# Side-chain changes in a minibinder against glycine cleavage system H protein

The target was the glycine cleavage system H protein of Micrococcus luteus.

Target sequence: MSSIPEGLKYSAEHEWIAEAGAAGTVRVGITDFAQDALGDVVYVDLPEVGTEVTAGTAVGEVESTKSVSDIYAPVSGTVAAVNDELDGEPGLVNSAPYEGGWLFEITLADEAQLEGLMDAEGYASHTS

Starting binder sequence: SLGLSEKQAFRAFRIGMVRMGYSIKEVREAVARIRSVSEIERFIRQHPEEFKEVLEKVRNKPPW

A model of the two together, with the target as the first chain:
Amino acid sequence: MSSIPEGLKYSAEHEWIAEAGAAGTVRVGITDFAQDALGDVVYVDLPEVGTEVTAGTAVGEVESTKSVSDIYAPVSGTVAAVNDELDGEPGLVNSAPYEGGWLFEITLADEAQLEGLMDAEGYASHTS
Amino acid sequence: SLGLSEKQAFRAFRIGMVRMGYSIKEVREAVARIRSVSEIERFIRQHPEEFKEVLEKVRNKPPW
Repeated sequence: MSSIPEGLKYSAEHEWIAEAGAAGTVRVGITDFAQDALGDVVYVDLPEVGTEVTAGTAVGEVESTKSVSDIYAPVSGTVAAVNDELDGEPGLVNSAPYEGGWLFEITLADEAQLEGLMDAEGYASHTS
Repeated sequence: SLGLSEKQAFRAFRIGMVRMGYSIKEVREAVARIRSVSEIERFIRQHPEEFKEVLEKVRNKPPW
């Protein structure tokens, strides 16, 4: 049974979104369901800091021993940070998807976008 | 030619090396030394059994 933390937002593309400490910035990763389905992650291709991204577009990818999956921007904004630890430890996506395995952060173009994302209950129904 | 895009070739190389037992560090160092897609294709041809499934996987969509 996969973990779906309360207090996060989720996309239909199996990404989680957490409000970061800085106002208007969110952290993005893939869910426990997604990392389990992908298998052992060997590489992540992340956007550069400063890149403008549009909700629903592919902005990177996760490569595993089983498959390759696009990473979609769950919201529009500007990439504020990327997780540099994944260059040497891509397996953090598997072992700690909601913590050290985060992917990137976005400064939101509009905070109202968060209203369109699922909560944990909605995501649980989406994956069932 | 194996009909791989440059991106697909690098995906196959990384995944193939990890499946062959190389560490992530070893894979990163090996990738840094690659000068052309032809080198990747040559490596794949030298390891046909190890890359048999890998070439299919670089075109796969996520399992959901």

All structures and binding changes described here were predicted by computation, and none was observed in an experiment.

## 1. I24E

The binder's I24, on helix 2, rested against the target's V42 and P90. Once I24E was introduced, the predicted interaction weakened. The variant could not be placed on the target with confidence. A carboxylate was probably ill suited to these nonpolar neighbors, which offer nothing in return for the water it must shed. The starting design remained the running best.

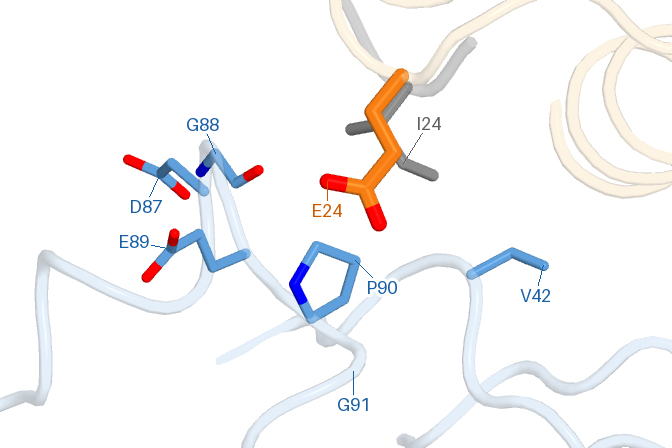
I24E laid onto the earlier design's pose, with the old side chain gray, the new one orange, and target residues including V42 and P90 blue. The close-ups each come from a single predicted structure, whose polar contacts are dashed; the text follows the consensus of the predictions, so the two can differ.

## 2. R14K

On binder helix 1, R14 lay against the target's Y43 and formed a salt bridge with its E63. With R14K installed, the design was predicted to be an inferior binder, and the change was dropped. No reliable bound structure emerged. Lysine kept the positive charge, so arginine's longer reach or flat guanidinium group may also have mattered.

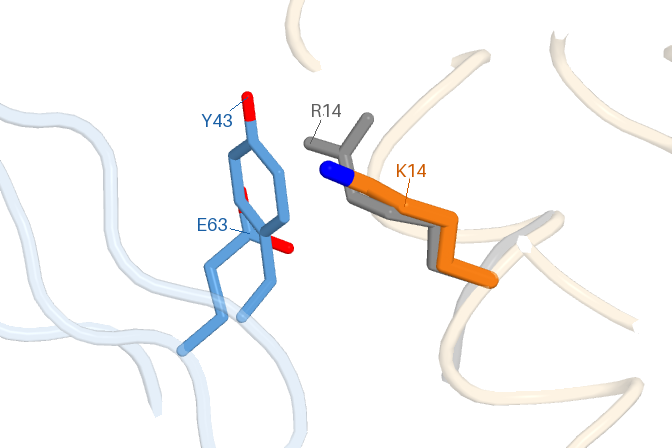
R14K laid onto the earlier design's pose, beside target residues Y43 and E63.

## 3. R28H

R28, on binder helix 2, touched the target's D87. Given R28H, the binder was expected to bind worse, so arginine stayed. The variant's position on the target was uncertain. Histidine is shorter and mostly neutral, and plausibly made a poorer partner for an acidic residue.

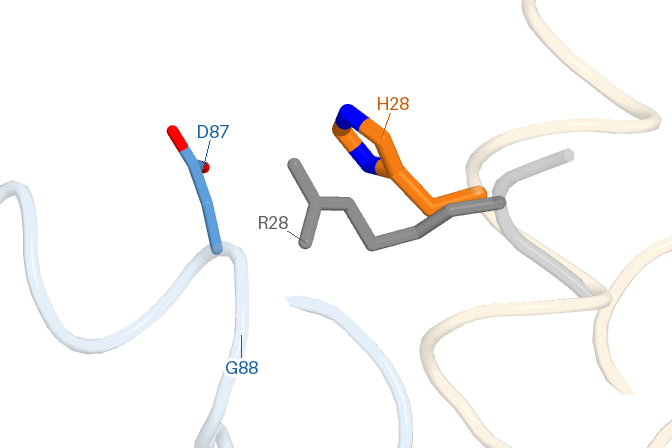
R28H with target residues D87 and G88.

## 4. R14E

R14E reversed the charge of the binder residue that met the target's Y43 and E63. The binder bearing it underperformed the running best in the prediction and was set aside. Its contacts could not be assigned reliably, but replacing a salt bridge with neighboring negative charges was a likely cause.

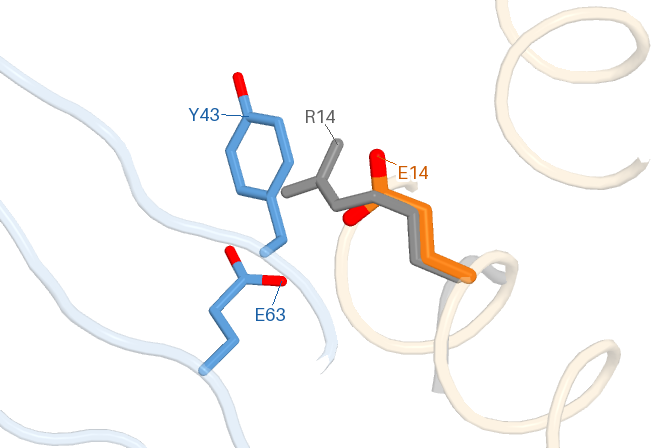
R14E superimposed on the earlier design's pose, with target residues Y43 and E63.

## 5. I24W

I24W put a large aromatic ring where the binder's isoleucine met the target's V42 and P90. Once it was introduced, the modelled interaction weakened, and isoleucine was retained. There was no dependable bound arrangement to inspect. Hydrophobicity alone was apparently insufficient, and tryptophan may have been too bulky for the space.

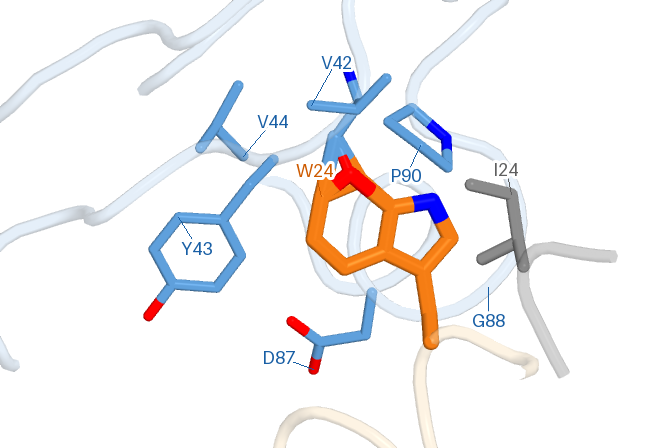
I24W among target residues including V42, Y43 and P90.

## 6. V18M

The binder's V18, on helix 1, also leaned on the target's V42. With V18M installed, the design came out as an inferior binder in the calculation and was not kept. How it would sit on the target was unresolved. A compact, branched valine perhaps fitted this close contact better than a long, flexible methionine.

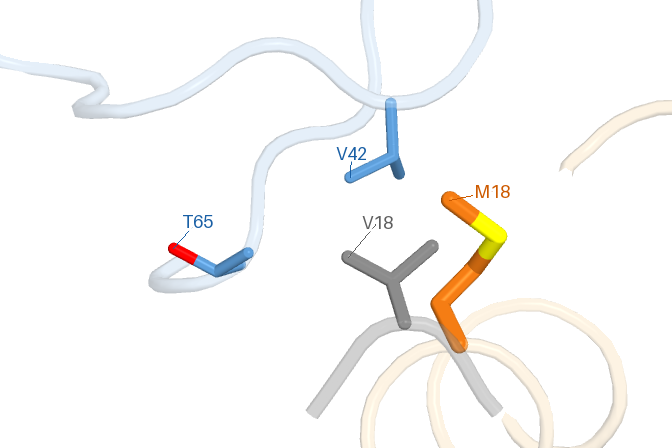
V18M with target residues V42 and T65.

## 7. P63M

P63, in the binder's C-terminal loop, contacted the target's A37. When given P63M, the binder was predicted to bind worse, and proline stayed. No trustworthy complex was obtained. Proline restricts its own backbone, so its removal may have loosened the tail.

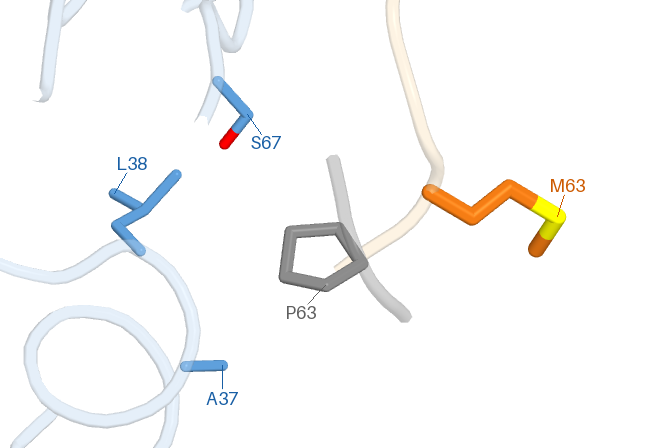
P63M laid onto the earlier design's pose, near target residues A37, L38 and S67.

## 8. P63F

P63F replaced the same binder proline, next to the target's A37, with an aromatic residue. The binder bearing it was computed to underperform the running best, which was still the starting design. Its placement was again uncertain. Both larger hydrophobic residues had fared worse here, suggesting that proline's shape or stiffness counted for more than added nonpolar surface.

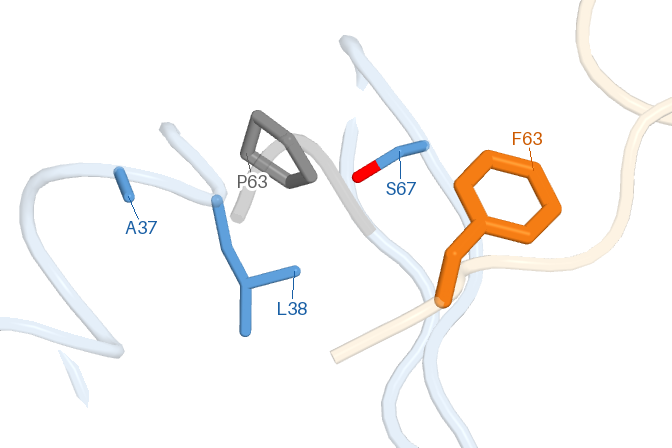
P63F superimposed on the earlier design's pose, near target residues A37, L38 and S67.

## 9. K57I

K57, on binder helix 4, lay against another lysine, the target's K66. Once K57I was introduced, the predicted interaction strengthened greatly, and this variant became the running best.

I57 contacted both K66 and S67 of the target. Elsewhere, the binder's I15 and R19 gained packing against the target's T65, while the binder's W64 lost its contact with the target's F33. The change probably relieved repulsion between like charges and offered a nonpolar surface to the hydrocarbon part of K66. That may have let the target's T65–K66 loop settle more closely against the binder.

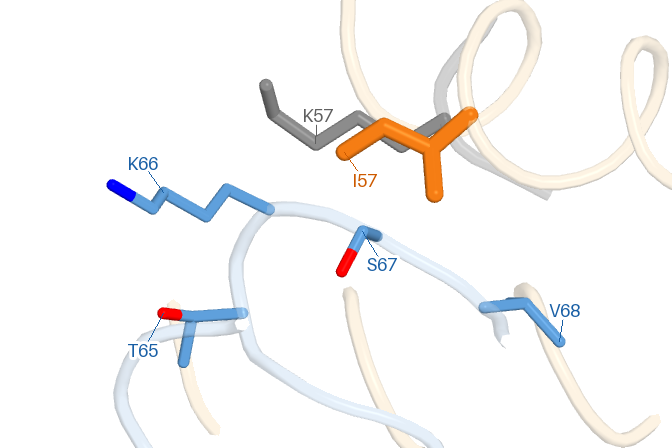
K57I with target residues T65, K66, S67 and V68.

## 10. R14M

In the new running best, the binder's R14 still lay on the target's Y43 and paired with its E63. With R14M installed, the design was predicted to be a far inferior binder and was discarded. It had no well-defined binding mode. Methionine resembles arginine's long nonpolar stem but cannot form a salt bridge, which suggested that the stem alone was not enough.

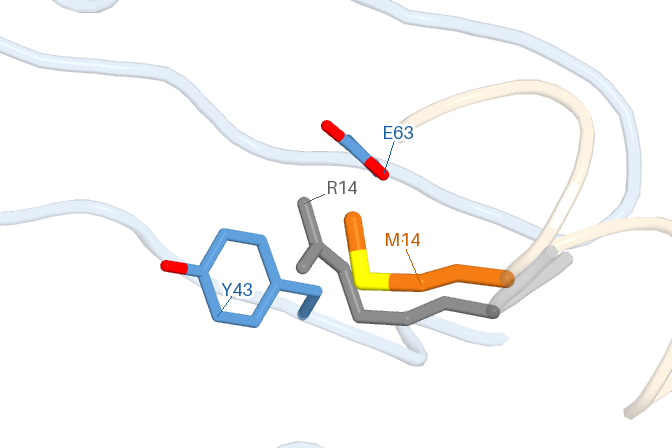
R14M with target residues Y43 and E63.

## 11. R28M

The binder's R28 now hydrogen-bonded to the backbone of the target's D87 as well as resting against that residue. Given R28M, the binder was expected to bind far worse, so arginine was kept. M28 only grazed D87. As with histidine, the loss was consistent with a need for a long, positive hydrogen-bond donor.

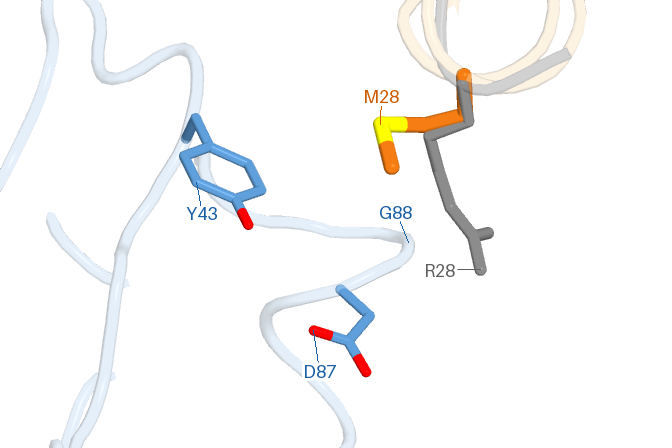
R28M with target residues Y43, D87 and G88.

## 12. R14Y

R14Y placed a ring at the binder position where arginine engaged the target's Y43 and E63. The binder bearing it fell far short of the running best in predicted binding and was dropped. Its bound geometry remained unclear. Tyrosine could in principle stack against Y43, but its neutral hydroxyl was probably a poor substitute for the charge facing E63.

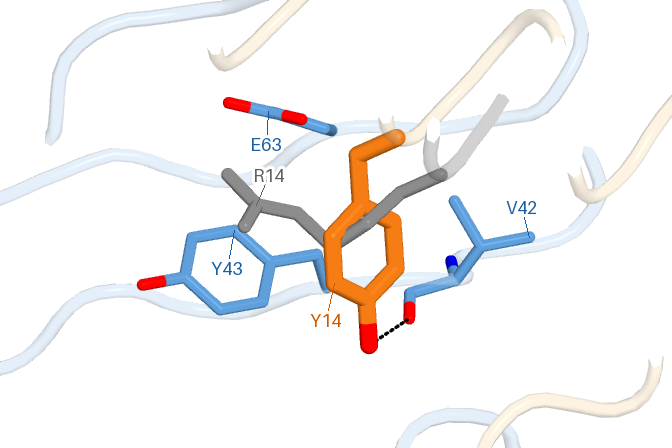
R14Y with target residues V42, Y43 and E63.

## 13. R14P

R14P put proline into binder helix 1, again replacing the partner of the target's Y43 and E63. Once it was introduced, the computed interaction weakened sharply, and the running best stood.

P14 still touched Y43, but the salt bridge was gone. The binder's K7 and R11 gained salt bridges to the target's D70, and R11 gained packing against the target's E61. Meanwhile, the binder's I15 and R19 lost their packing against the target's T65. Besides removing the charge, proline may have distorted the helix and shifted its contacts.

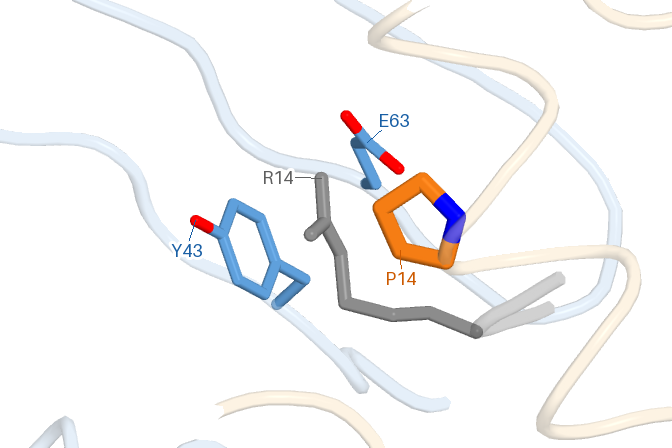
R14P with target residues Y43 and E63.

## 14. I24M

I24M exchanged the binder's isoleucine, against the target's V42 and P90, for an unbranched residue of similar size. With it installed, the design was modelled as a much poorer binder and was not kept.

M24 reached the same partners, so its own contacts did not explain the drop, although the binder's R28 lost its packing against the target's D87. Taken with the glutamate and tryptophan variants, this suggested a preference for isoleucine's particular nonpolar, branched shape.

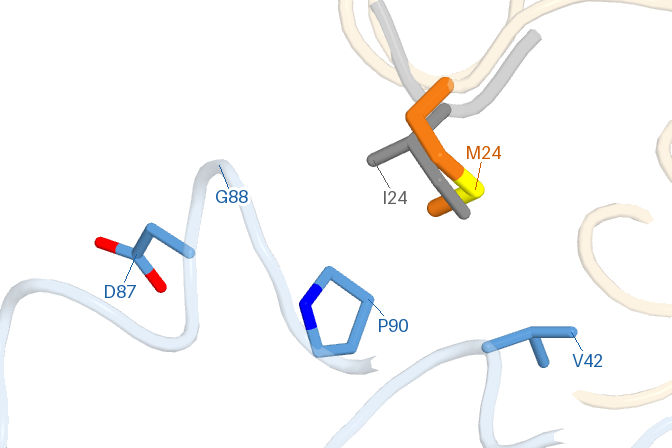
I24M with target residues V42, D87, G88 and P90.

## 15. R14W

R14W brought the largest aromatic side chain to the binder position beside the target's Y43 and E63. When given this change, the binder was predicted to bind far worse, and arginine stayed.

W14 lay against the target's V42 and Y43 and hydrogen-bonded to the V42 backbone. The binder's R11 gained a salt bridge to the target's E63, and the binder's P63 reached the target's L38. These additions apparently could not replace arginine's combination of packing and charge pairing. A busier interface was not necessarily a better one.

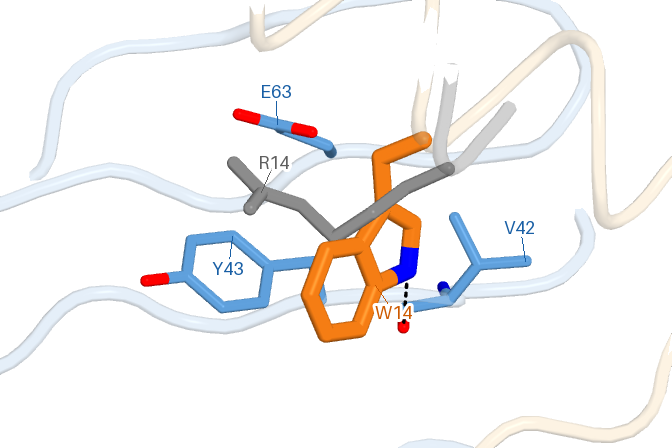
R14W with target residues V42, Y43 and E63.

## 16. W64K

W64 ended the binder's C-terminal loop. In the starting design it had touched the target's H14, F33, A34, A37 and L38, but in the running best it had no consistent partner. The binder bearing W64K outperformed the running best in the prediction and took its place, carrying K57I along.

K64 made only glancing contact with the target's D70, too little to explain the gain. Trading an unused hydrophobic ring for a positive charge near an acidic surface may have helped.

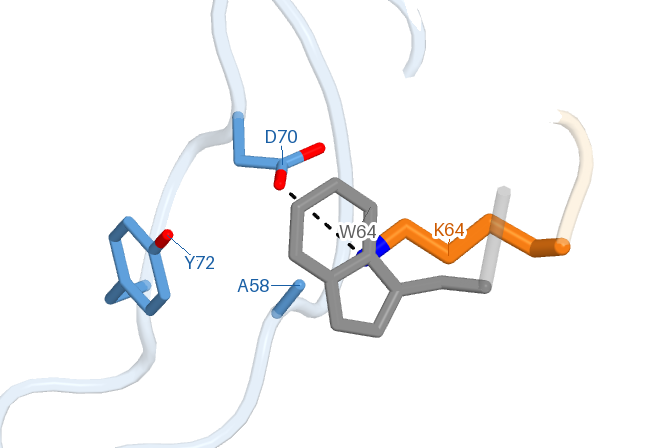
W64K with target residues A58, D70 and Y72.

## 17. R11S

R11, on binder helix 1, formed a salt bridge with the target's E61 and lay across its E63 and V68. Once R11S was introduced, the predicted interaction strengthened, and the change joined K57I and W64K in the running best.

S11 hydrogen-bonded to the target's E63, and the binder's K7 gained a salt bridge with E61. The small serine probably made room for lysine to take over that pairing while supplying a polar contact of its own.

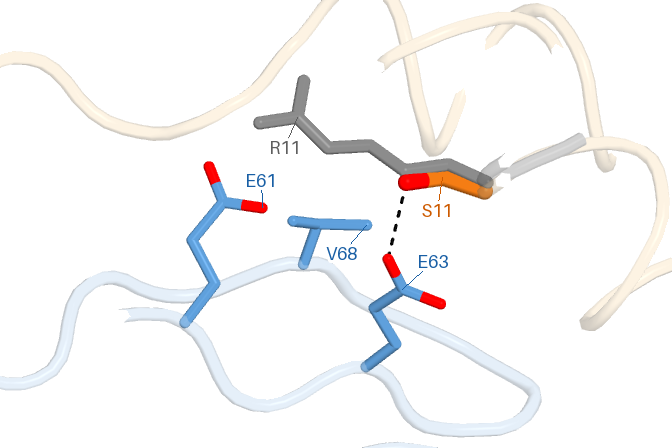
R11S with target residues E61, E63 and V68.

## 18. I57A

I57A trimmed the binder side chain that rested on the target's K66 and S67 to a methyl group. With it installed, the design was predicted to be an inferior binder, and isoleucine was retained.

A57 merely brushed the target's K66, S67 and V68. Since alanine is also uncharged, the benefit of isoleucine probably included real packing as well as removal of the original lysine's charge.

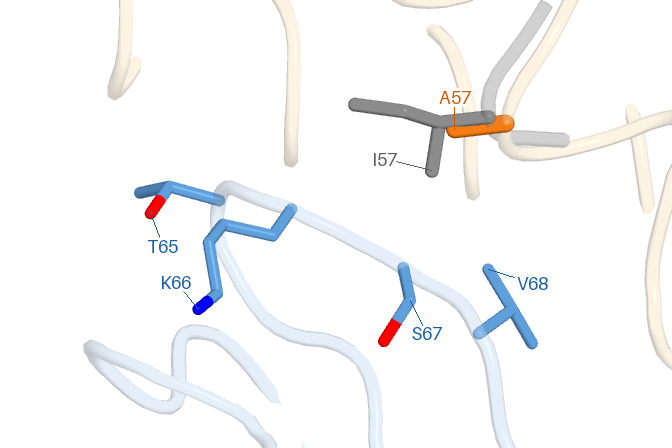
I57A with target residues T65, K66, S67 and V68.

## The best design and what the target favored

The best design overall was variant 17, which combined R11S, K57I and W64K. It was predicted to bind far better than the starting design, and its interface was modelled with confidence.

Final binder sequence: SLGLSEKQAFSAFRIGMVRMGYSIKEVREAVARIRSVSEIERFIRQHPEEFKEVLEIVRNKPPK

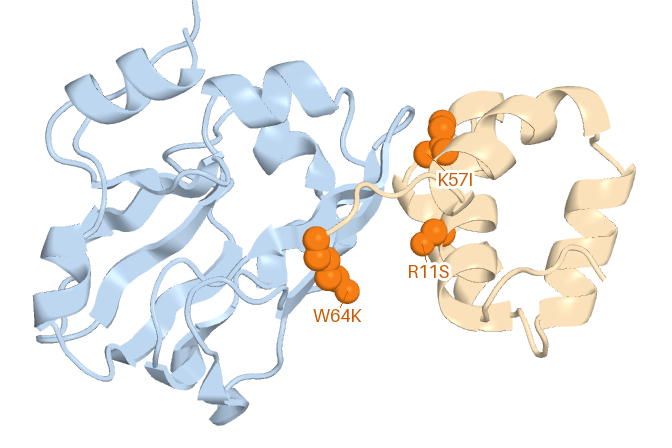
The whole final complex, with the target pale blue, the binder pale orange, and the side chains that differ from the start as orange spheres.

The predictions favored branched, medium-sized nonpolar side chains at the binder's packing positions. V18 and I24 covered the target's V42, with I24 also reaching its P90. The binder's I15 lay against the target's E63 and T65, and I57 against its K66 and S67.

Around these, the predictions favored well-placed positive and polar groups. Arginine was preferred over every alternative tried at binder position 14, facing the target's Y43 and E63, and at position 28, facing its D87 and G88. A small hydrogen-bonding serine suited position 11, and lysine suited position 64 better than tryptophan. In the final model, the binder's K7 paired with the target's D45 and E61, the binder's K61 with the target's E61 and D70, and the binder's R19 with the target's T65 backbone. These three binder residues, like I15, were never varied, so their preferences remained untested.

The predictions disfavored lysine or a very small residue at binder position 57, a longer side chain at 18, and acidic, bulky or unbranched replacements at 24. They also disfavored exchanging the binder's P63 for a larger hydrophobic residue, or giving up R14 even for another positive charge.